# Side-chain replacements in a nanobody directed at HNS binding protein

The site on HNS binding protein is largely helical and mixes leucine, isoleucine and alanine with amide and charged side chains. A binder must cover the nonpolar surface while accommodating the polar groups around it. All structures and binding effects described here were computed, and none was measured.

Target sequence: MAMTKRVRVSFDAKLVLSTKDVEAITKNLVDTSKGFLEGKQTDGRKLAGIEAAATKGPEAAIELAIKGLITSNLKELLQEMDFSSFGNFRVEIKQ

Starting nanobody sequence: QVQLQESGGGLVQAGGSLRLSCTYSGQTFRIKGMGWFRQAPGKERETVATINAGSFFTQYADAVKGRFTISRDNAKDTVYLEMNSLKPEDTAVYYCASATSGLFSYDFDNWGQGTQVTVSS

The two are predicted to dock like this:
């Protein structure tokens, strides 16, 4: 009889952003904001960073970029594993 | 260890459009970012656009914002540069590059041979 098991994995990591990394994220946020104001950017998925910066400040937008990076990298790395599915990537930024 | 091959360059009139392609192969799991660069005669090579491995973080030079779009098709191991509203100053050899290090700012360490784009008035 086949069996289905759910697995949850958690780990702590340290991530160091260089000055150039922070500058790249900041420039991307500015460029995206200009695109929406000029009507050239219509991708609603890019609005989260703009909202975070507007309501909670630029550090919140940087934290969203970090979460996106980690989630994207993990999805790509894990595609070679023989799991039926992956979901609920949770990334918590700690101070 | 990563091989890059550009295609799609050519001659186009001002205001026209062109799409560049760059196929990559080899140890591609190490790629953290990819980019398009260009070098006009007598000028330094400059960044045009970059994209991260996850295809969600893109960066553009000021001169090309709103006109150029970088994208990536992981199924075809190809990165694209869609160039619209082309201007004579976009004339250059365009290079595809990949980076094995960097988070949002990359140290590009592997380069293609380049493809010529010429925009006539």
């Amino acid at each position: 009889m086949a069996m289905t098991k759910r697995v949850r994995v958690s780990f702590d990591a340290k991530l160091v952003l260089s000055t150039k990394d922070v500058e790249a994220i900041t420039k991307n946020l500015v460029d995206t904001s200009k695109g929406f104001l000029e009507g050239k950017q219509t991708d609603g998925r890019k609005l989260a960073g703009i909202e975070a910066a507007a309501t909670k400040g630029p550090e919140a937008a940087i934290e969203l970029a970090i979460k996106g990076l980690i989630t994207s990298n993990l999805k790509e790395l894990l595609q070679e594993m023989d799991f039926s599915s992956f979901g609920n990537f949770r990334v918590e930024i700690k101070q | 260890q990563v091989q890059l091959q550009e295609s799609g360059g050519g001659l186009v009139q001002a205001g026209g459009s062109l799409r560049l392609s760059c196929t990559y192969s080899g140890q591609t799991f190490r790629i953290k970012g990819m980019g398009w660069f260009r070098q006009a005669p007598g000028k330094e090579r400059e960044t045009v656009a970059t994209i991260n491995a996850g295809s969600f973080f893109t960066q553009y030079a000021d001169a090309v914002k709103g006109r150029f779009t970088i994208s990536r098709d992981n199924a075809k191991d190809t990165v694209y540069l869609e160039m619209n509203s082309l201007k004579p100053e976009d004339t250059a050899v365009y290079y595809c590059a990949s980076a094995t290090s960097g988070l949002f700012s990359y140290d590009f360490d592997n380069w293609g041979q380049g493809t010529q784009v010429t925009v006539s008035s």

Numbering is sequential along each chain and follows no antibody scheme. Replaced residues always belong to the binder, and the residues they contact belong to the target.

In the starting model, binder Phe57 lay against target Ala24, Ile25 and Asn28, and binder Phe104 against target Leu17, Asp21, Ile25, Ala65 and Leu69. Binder Asp62 and Lys65 formed salt bridges with target Lys27 and Asp31, respectively.

## Trial 1. Position 104

With valine in place of Phe104 in CDR3, predicted binding outperformed that of the starting design. Valine kept the backbone hydrogen bond to Asp21 and the contacts with Ile25 and Leu69, but no longer reached Leu17 or Ala65. Binder Asn52 gained hydrogen bonds to Ser72 and Asn73, so the benefit may have come from a shift across the interface. Val104 was carried forward.

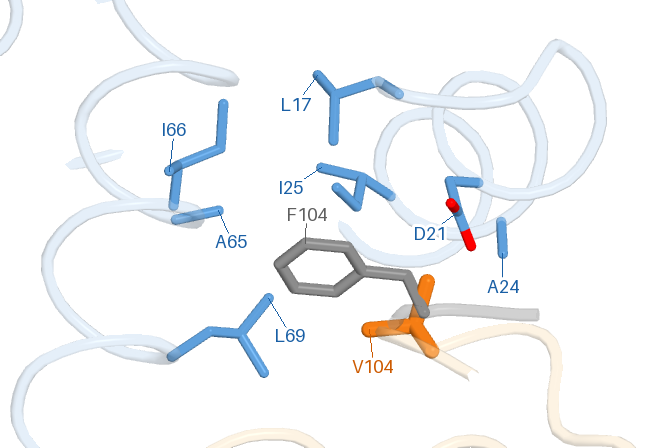
Valine (new, orange) in place of Phe104 (old, gray), with target residues including Asp21, Ile25 and Leu69 in blue. Here and below, any dashes link polar atoms that lie close in one sampled model; the text follows the consensus of the predictions, so the two can differ.

## Trial 2. Positions 29, 52, 103 and 104

A variant with tyrosine in place of Phe29, glycine in place of Asn52, tryptophan in place of Leu103 and tyrosine in place of Val104 was predicted to bind far less strongly than the best design so far. No reliable complex was obtained. Losing the Asn52 hydrogen bonds or crowding two large rings near Asp21 and Leu69 could have contributed, but the effects were inseparable. The set was discarded.

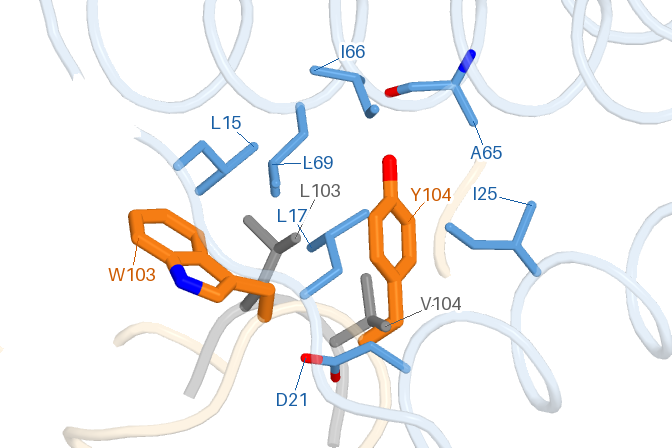
Tyrosine in place of Val104 and tryptophan in place of Leu103, with target Leu17, Asp21, Ile25 and Leu69.

## Trial 3. Positions 54, 55, 104 and 105

Tyrosine in place of both Gly54 and Ser55, phenylalanine in place of Val104 and histidine in place of Ser105 gave a better predicted binder. In CDR2, Tyr54 exchanged glycine's backbone hydrogen bond to Asn73 for packing against Ser72, Asn73 and Glu76. Tyr55 covered Ala65, Gly68, Leu69 and Ser72, whereas serine had made no lasting contact.

The restored Phe104 regained Ala65. His105 stayed against Lys20 and kept the backbone hydrogen bond to Asp21, but lost serine's bond to the Lys20 backbone. Broader coverage of the helix plausibly helped, although this trial isolated no single replacement. All four were retained.

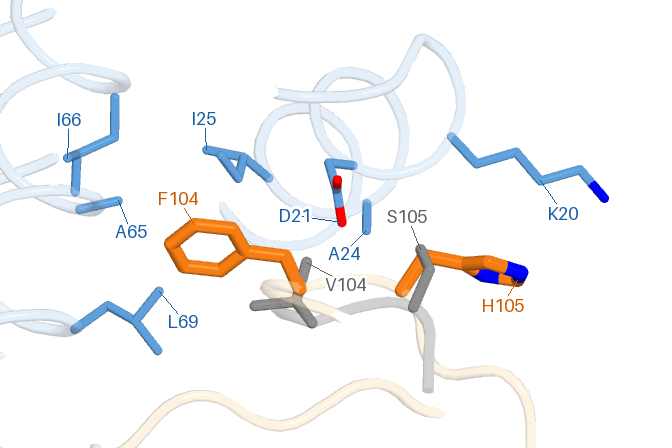
Phenylalanine in place of Val104 and histidine in place of Ser105, with target Lys20, Asp21, Ile25 and Leu69.

## Trial 4. Position 56

With glutamine in place of Phe56, predicted binding remained comparable. The CDR2 ring had rested against Arg45 and Lys46, while glutamine only grazed Lys46. Packing against these long, flexible side chains apparently contributed little. Phe56 was kept.

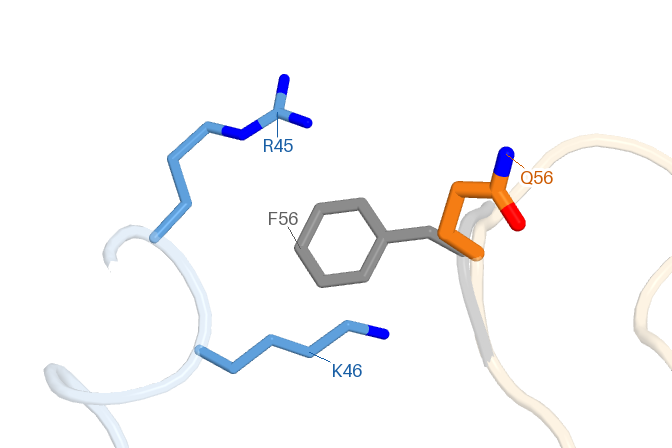
Glutamine in place of Phe56, with target Arg45 and Lys46.

## Trial 5. Position 55

The variant with leucine in place of Tyr55 underperformed the best design so far by a wide predicted margin. Leucine retained Gly68 but lost Ala65, Leu69 and Ser72. Glycine leaves a flat patch on a helix, which a broad ring probably covers better than a shorter, branched side chain. Tyr55 was kept.

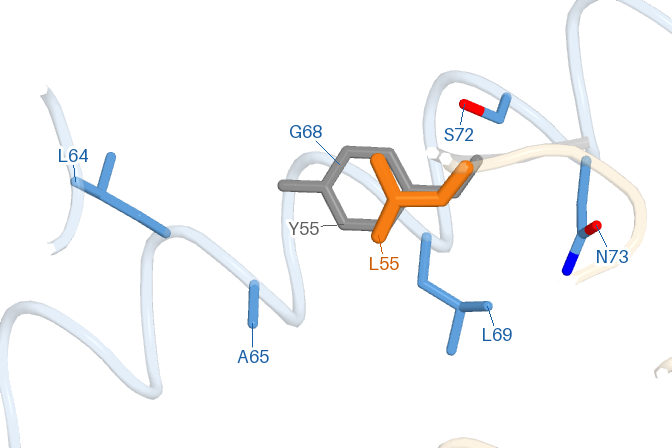
Leucine in place of Tyr55, with target Ala65, Gly68, Leu69 and Ser72.

## Trial 6. Position 52

The nanobody with tyrosine in place of Asn52 was expected to bind much less strongly. Asparagine had lightly touched Leu69 and Asn73, whereas tyrosine only brushed Ala24, and the salt bridge from binder Asp62 to Lys27 disappeared. This distant loss suggested that the bulky ring disturbed how the nanobody was seated. Asn52 was kept.

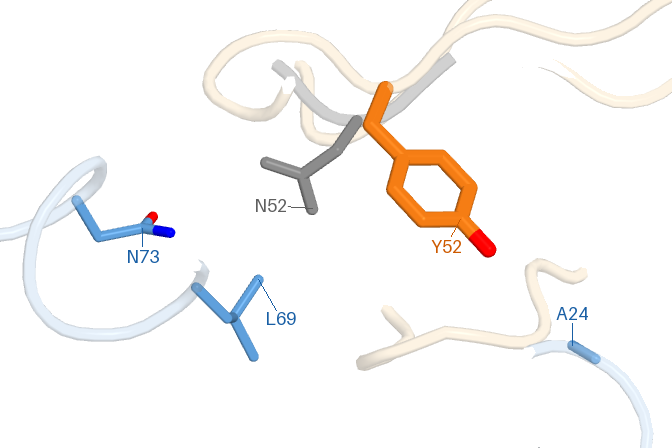
Tyrosine in place of Asn52, with target Ala24, Leu69 and Asn73.

## Trial 7. Positions 54 and 55

Glycine in place of Tyr54 together with asparagine in place of Tyr55 yielded a worse predicted binder. Glycine made only marginal contact with Ser72, Asn73 and Glu76, and asparagine had no stable partner. Binder Phe56 moved from Arg45 and Lys46 onto Gly68 and Leu69, perhaps partly compensating for the missing Tyr55 ring. Both tyrosines were kept.

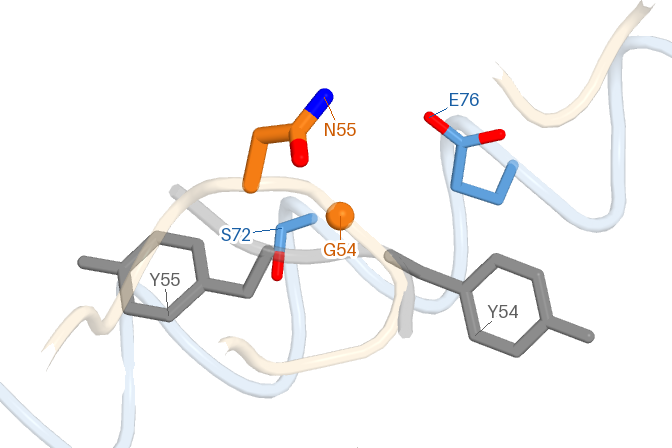
Asparagine in place of Tyr55 and glycine in place of Tyr54, with target Ser72 and Glu76 and the old binder superimposed on the new pose.

## Trial 8. Position 59

With leucine in place of Gln59 in CDR2, predicted binding improved. Glutamine had contacted Ala24 alone, while leucine also reached Lys27 and Asn28. A nonpolar side chain probably suited the alanine methyl group and the hydrocarbon portion of lysine. Leu59 was carried forward.

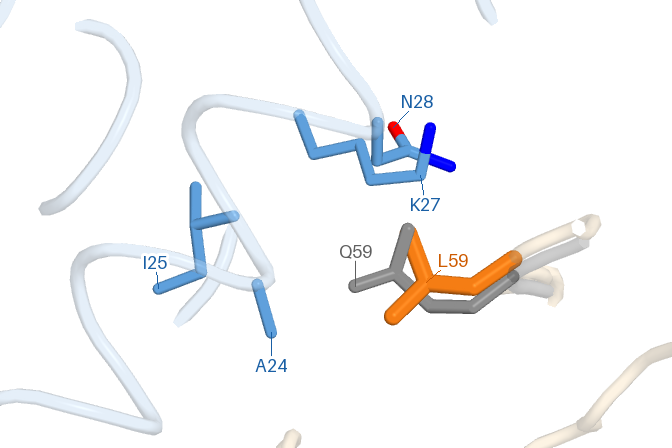
Leucine in place of Gln59, with target Ala24, Lys27 and Asn28.

## Trial 9. Position 56

With methionine in place of Phe56, modelled binding paralleled that of the best design so far. Methionine held the Arg45 contact and gave up Lys46, again suggesting that a ring was dispensable here. Phe56 was kept.

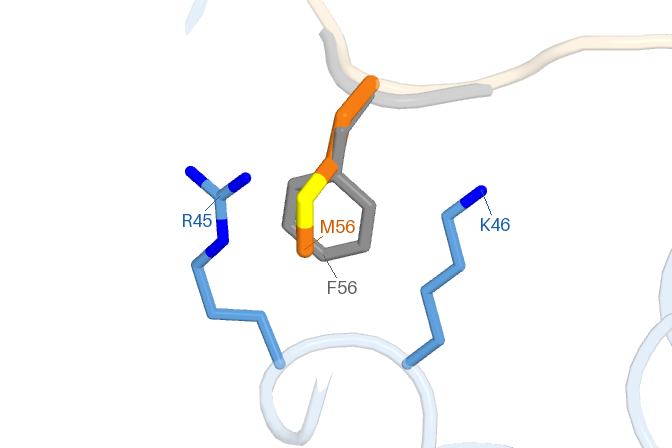
Methionine in place of Phe56, with target Arg45 and Lys46.

## Trial 10. Positions 57 and 104

A variant with glutamine in place of Phe57 and tyrosine in place of Phe104 was predicted to bind far less strongly. It gave no dependable pose. Both phenylalanines had packed against Ile25, with Phe57 also covering Ala24 and Asn28, and Phe104 reaching Leu17, Ala65 and Leu69. Burying an amide or hydroxyl on this mostly nonpolar surface may have been costly, though neither replacement was tested alone. Both were discarded.

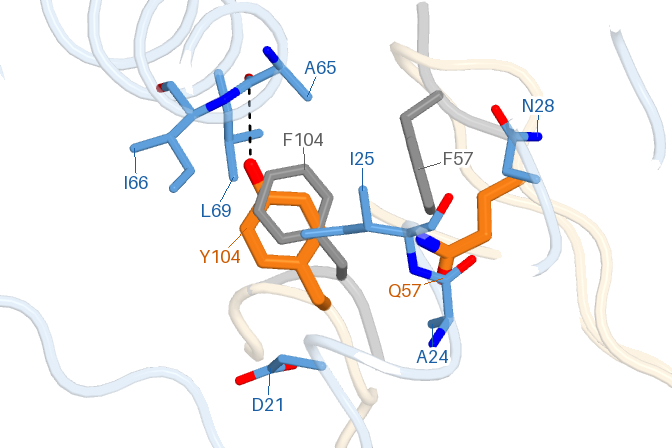
Tyrosine in place of Phe104 and glutamine in place of Phe57, with target Ala24, Ile25, Asn28 and Leu69.

## Trial 11. Position 109

Glutamate in place of Asp109 produced essentially no change in predicted binding. Neither acid made a persistent target contact from this CDR3 position, and the charge was conserved. Asp109 was kept.

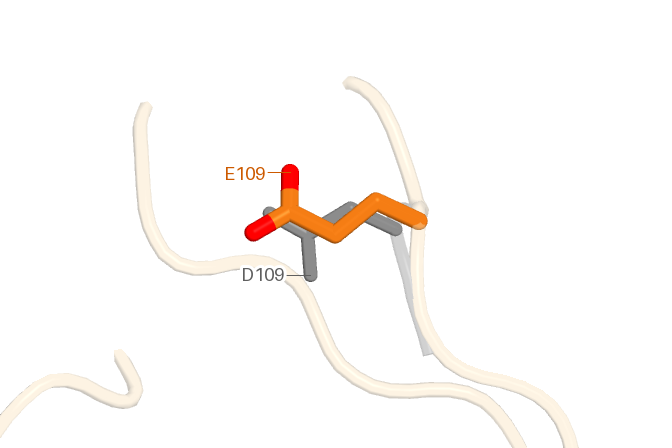
Glutamate in place of Asp109, with no target residue near enough to be drawn.

## Trial 12. Position 52

With phenylalanine in place of Asn52, predicted binding deteriorated sharply. In the best design so far, asparagine formed a hydrogen bond to Asn73. The ring contacted Leu69 instead, and binder Tyr55 lost Ala65. New contacts from binder Tyr54 to Ser72 and from Phe104 to Ile66 evidently did not compensate. As with tyrosine, a ring seemed to fit poorly, and Asn52 was kept.

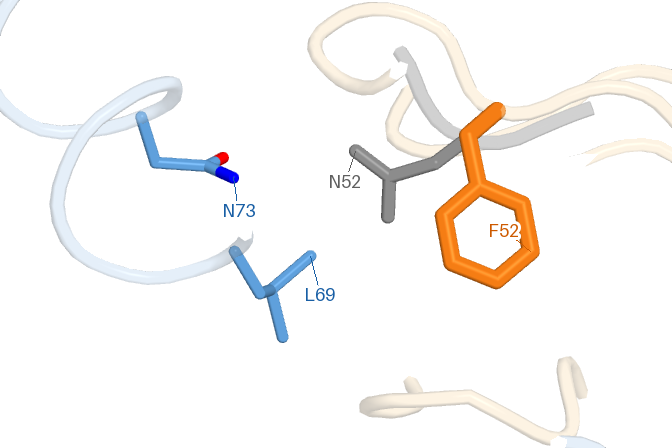
Phenylalanine in place of Asn52, with target Leu69 and Asn73.

## Trial 13. Position 52

The variant with threonine in place of Asn52 was predicted to underperform the best design so far, though less severely than the aromatic variants had. Threonine lost the Asn73 hydrogen bond and found no steady partner, while binder Phe104 lost its packing against Asp21. Bulk alone therefore seemed insufficient to explain this position, and the amide's reach and hydrogen bonding probably also mattered. Asn52 was kept.

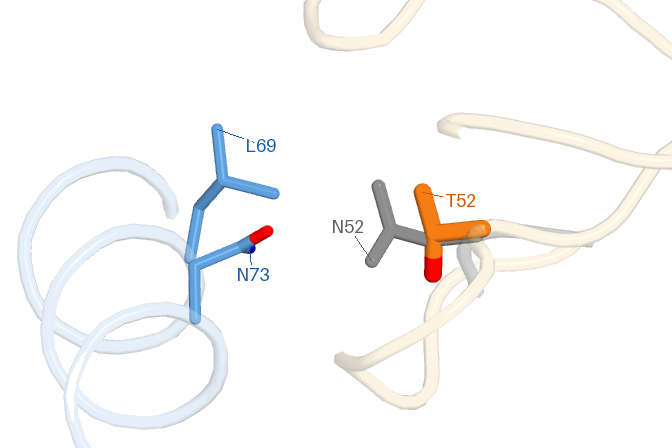
Threonine in place of Asn52, with target Leu69 and Asn73.

## Trial 14. Position 56

The nanobody with tryptophan in place of Phe56 was expected to bind about as strongly as the best design so far. The larger ring contacted the same Arg45 and Lys46, and binder Tyr55 lost Ala65. Extra aromatic surface offered no apparent advantage, so Phe56 was kept.

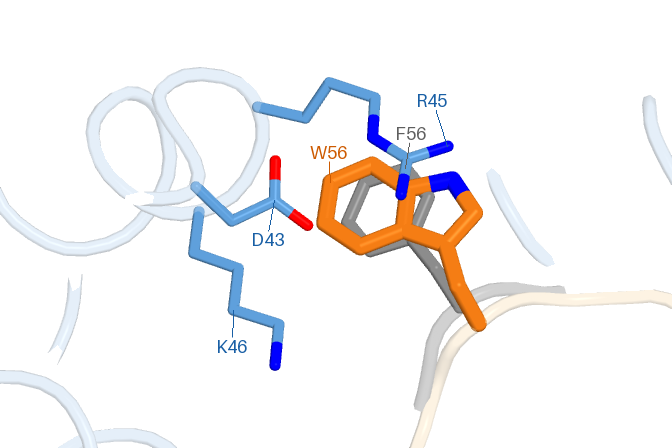
Tryptophan in place of Phe56, with target Asp43, Arg45 and Lys46.

## Trial 15. Positions 55, 57, 58 and 104

Phenylalanine in place of Tyr55, asparagine in place of Phe57, leucine in place of Thr58 and tyrosine in place of Phe104 gave a much worse predicted binder. The complex could not be modelled with confidence. The set altered three rings that had packed against the helices, plus a residue whose backbone had bonded to Asn28. Tyr104 was common to all three variants without a reliable pose, which made it suspect, but it never appeared alone. None of the four was retained.

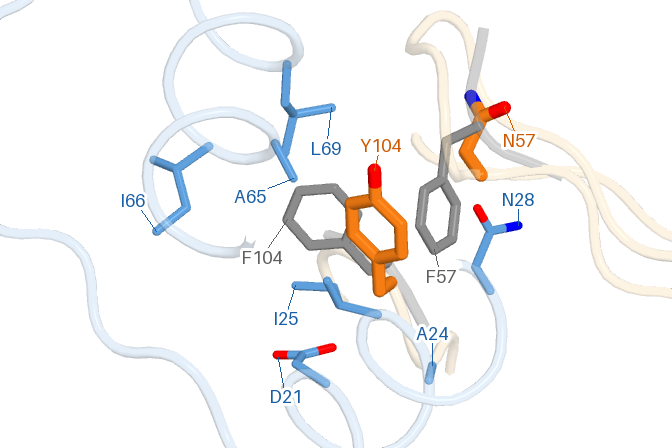
Tyrosine in place of Phe104 and asparagine in place of Phe57, with target Ala24, Ile25, Asn28 and Leu69.

## Trial 16. Positions 56 and 58

With histidine in place of Phe56 and glutamate in place of Thr58, predicted binding improved. Histidine contacted Arg45 but not Lys46. Glutamate preserved the backbone hydrogen bond to Asn28 and added a salt bridge to Lys46. Given the earlier tolerance at position 56, this charge pair was a plausible explanation, but the two effects were not separated. Both replacements were retained.

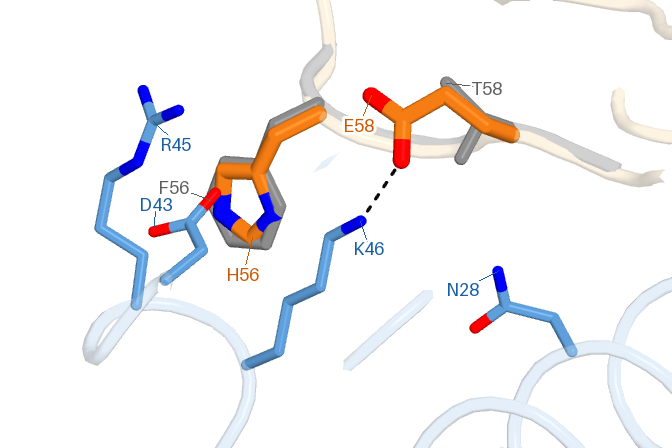
Histidine in place of Phe56 and glutamate in place of Thr58, with target Asn28, Arg45 and Lys46.

## The resulting design and the preferences of the site

The design from trial 16 was the best overall, with a confidently modelled interface and far better predicted binding than the start. It differed from the start by Tyr54, Tyr55, His56, Glu58, Leu59 and His105.

Final nanobody sequence: QVQLQESGGGLVQAGGSLRLSCTYSGQTFRIKGMGWFRQAPGKERETVATINAYYHFELYADAVKGRFTISRDNAKDTVYLEMNSLKPEDTAVYYCASATSGLFHYDFDNWGQGTQVTVSS

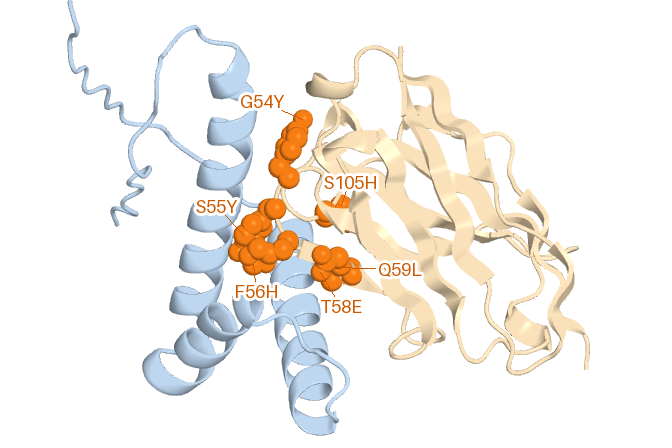
The final complex, with the target in pale blue, the binder in pale orange and side chains that differ from the start as orange spheres.

The predictions favored nonpolar and aromatic coverage of the helices. Binder position 55 called for a broad ring over target Gly68 and Leu69, and position 59 for leucine beside target Ala24 and Lys27. Binder Phe57 and Phe104 shared target Ile25, although valine also served at 104 in the starting design. Binder Tyr54 extended the coverage to target Glu76, without being tested alone.

Among polar contacts, the favored arrangement placed binder Asn52 near target Asn73 and paired binder Glu58, Asp62 and Lys65 with target Lys46, Lys27 and Asp31, respectively. Binder position 56 accepted varied side chains, and position 109 accepted either acid.

The predictions argued against rings or threonine at binder position 52, leucine at 55, and removal of both CDR2 tyrosines at 54 and 55. On the weaker evidence of combined replacements, they also disfavored an amide at 57 and tyrosine at 104.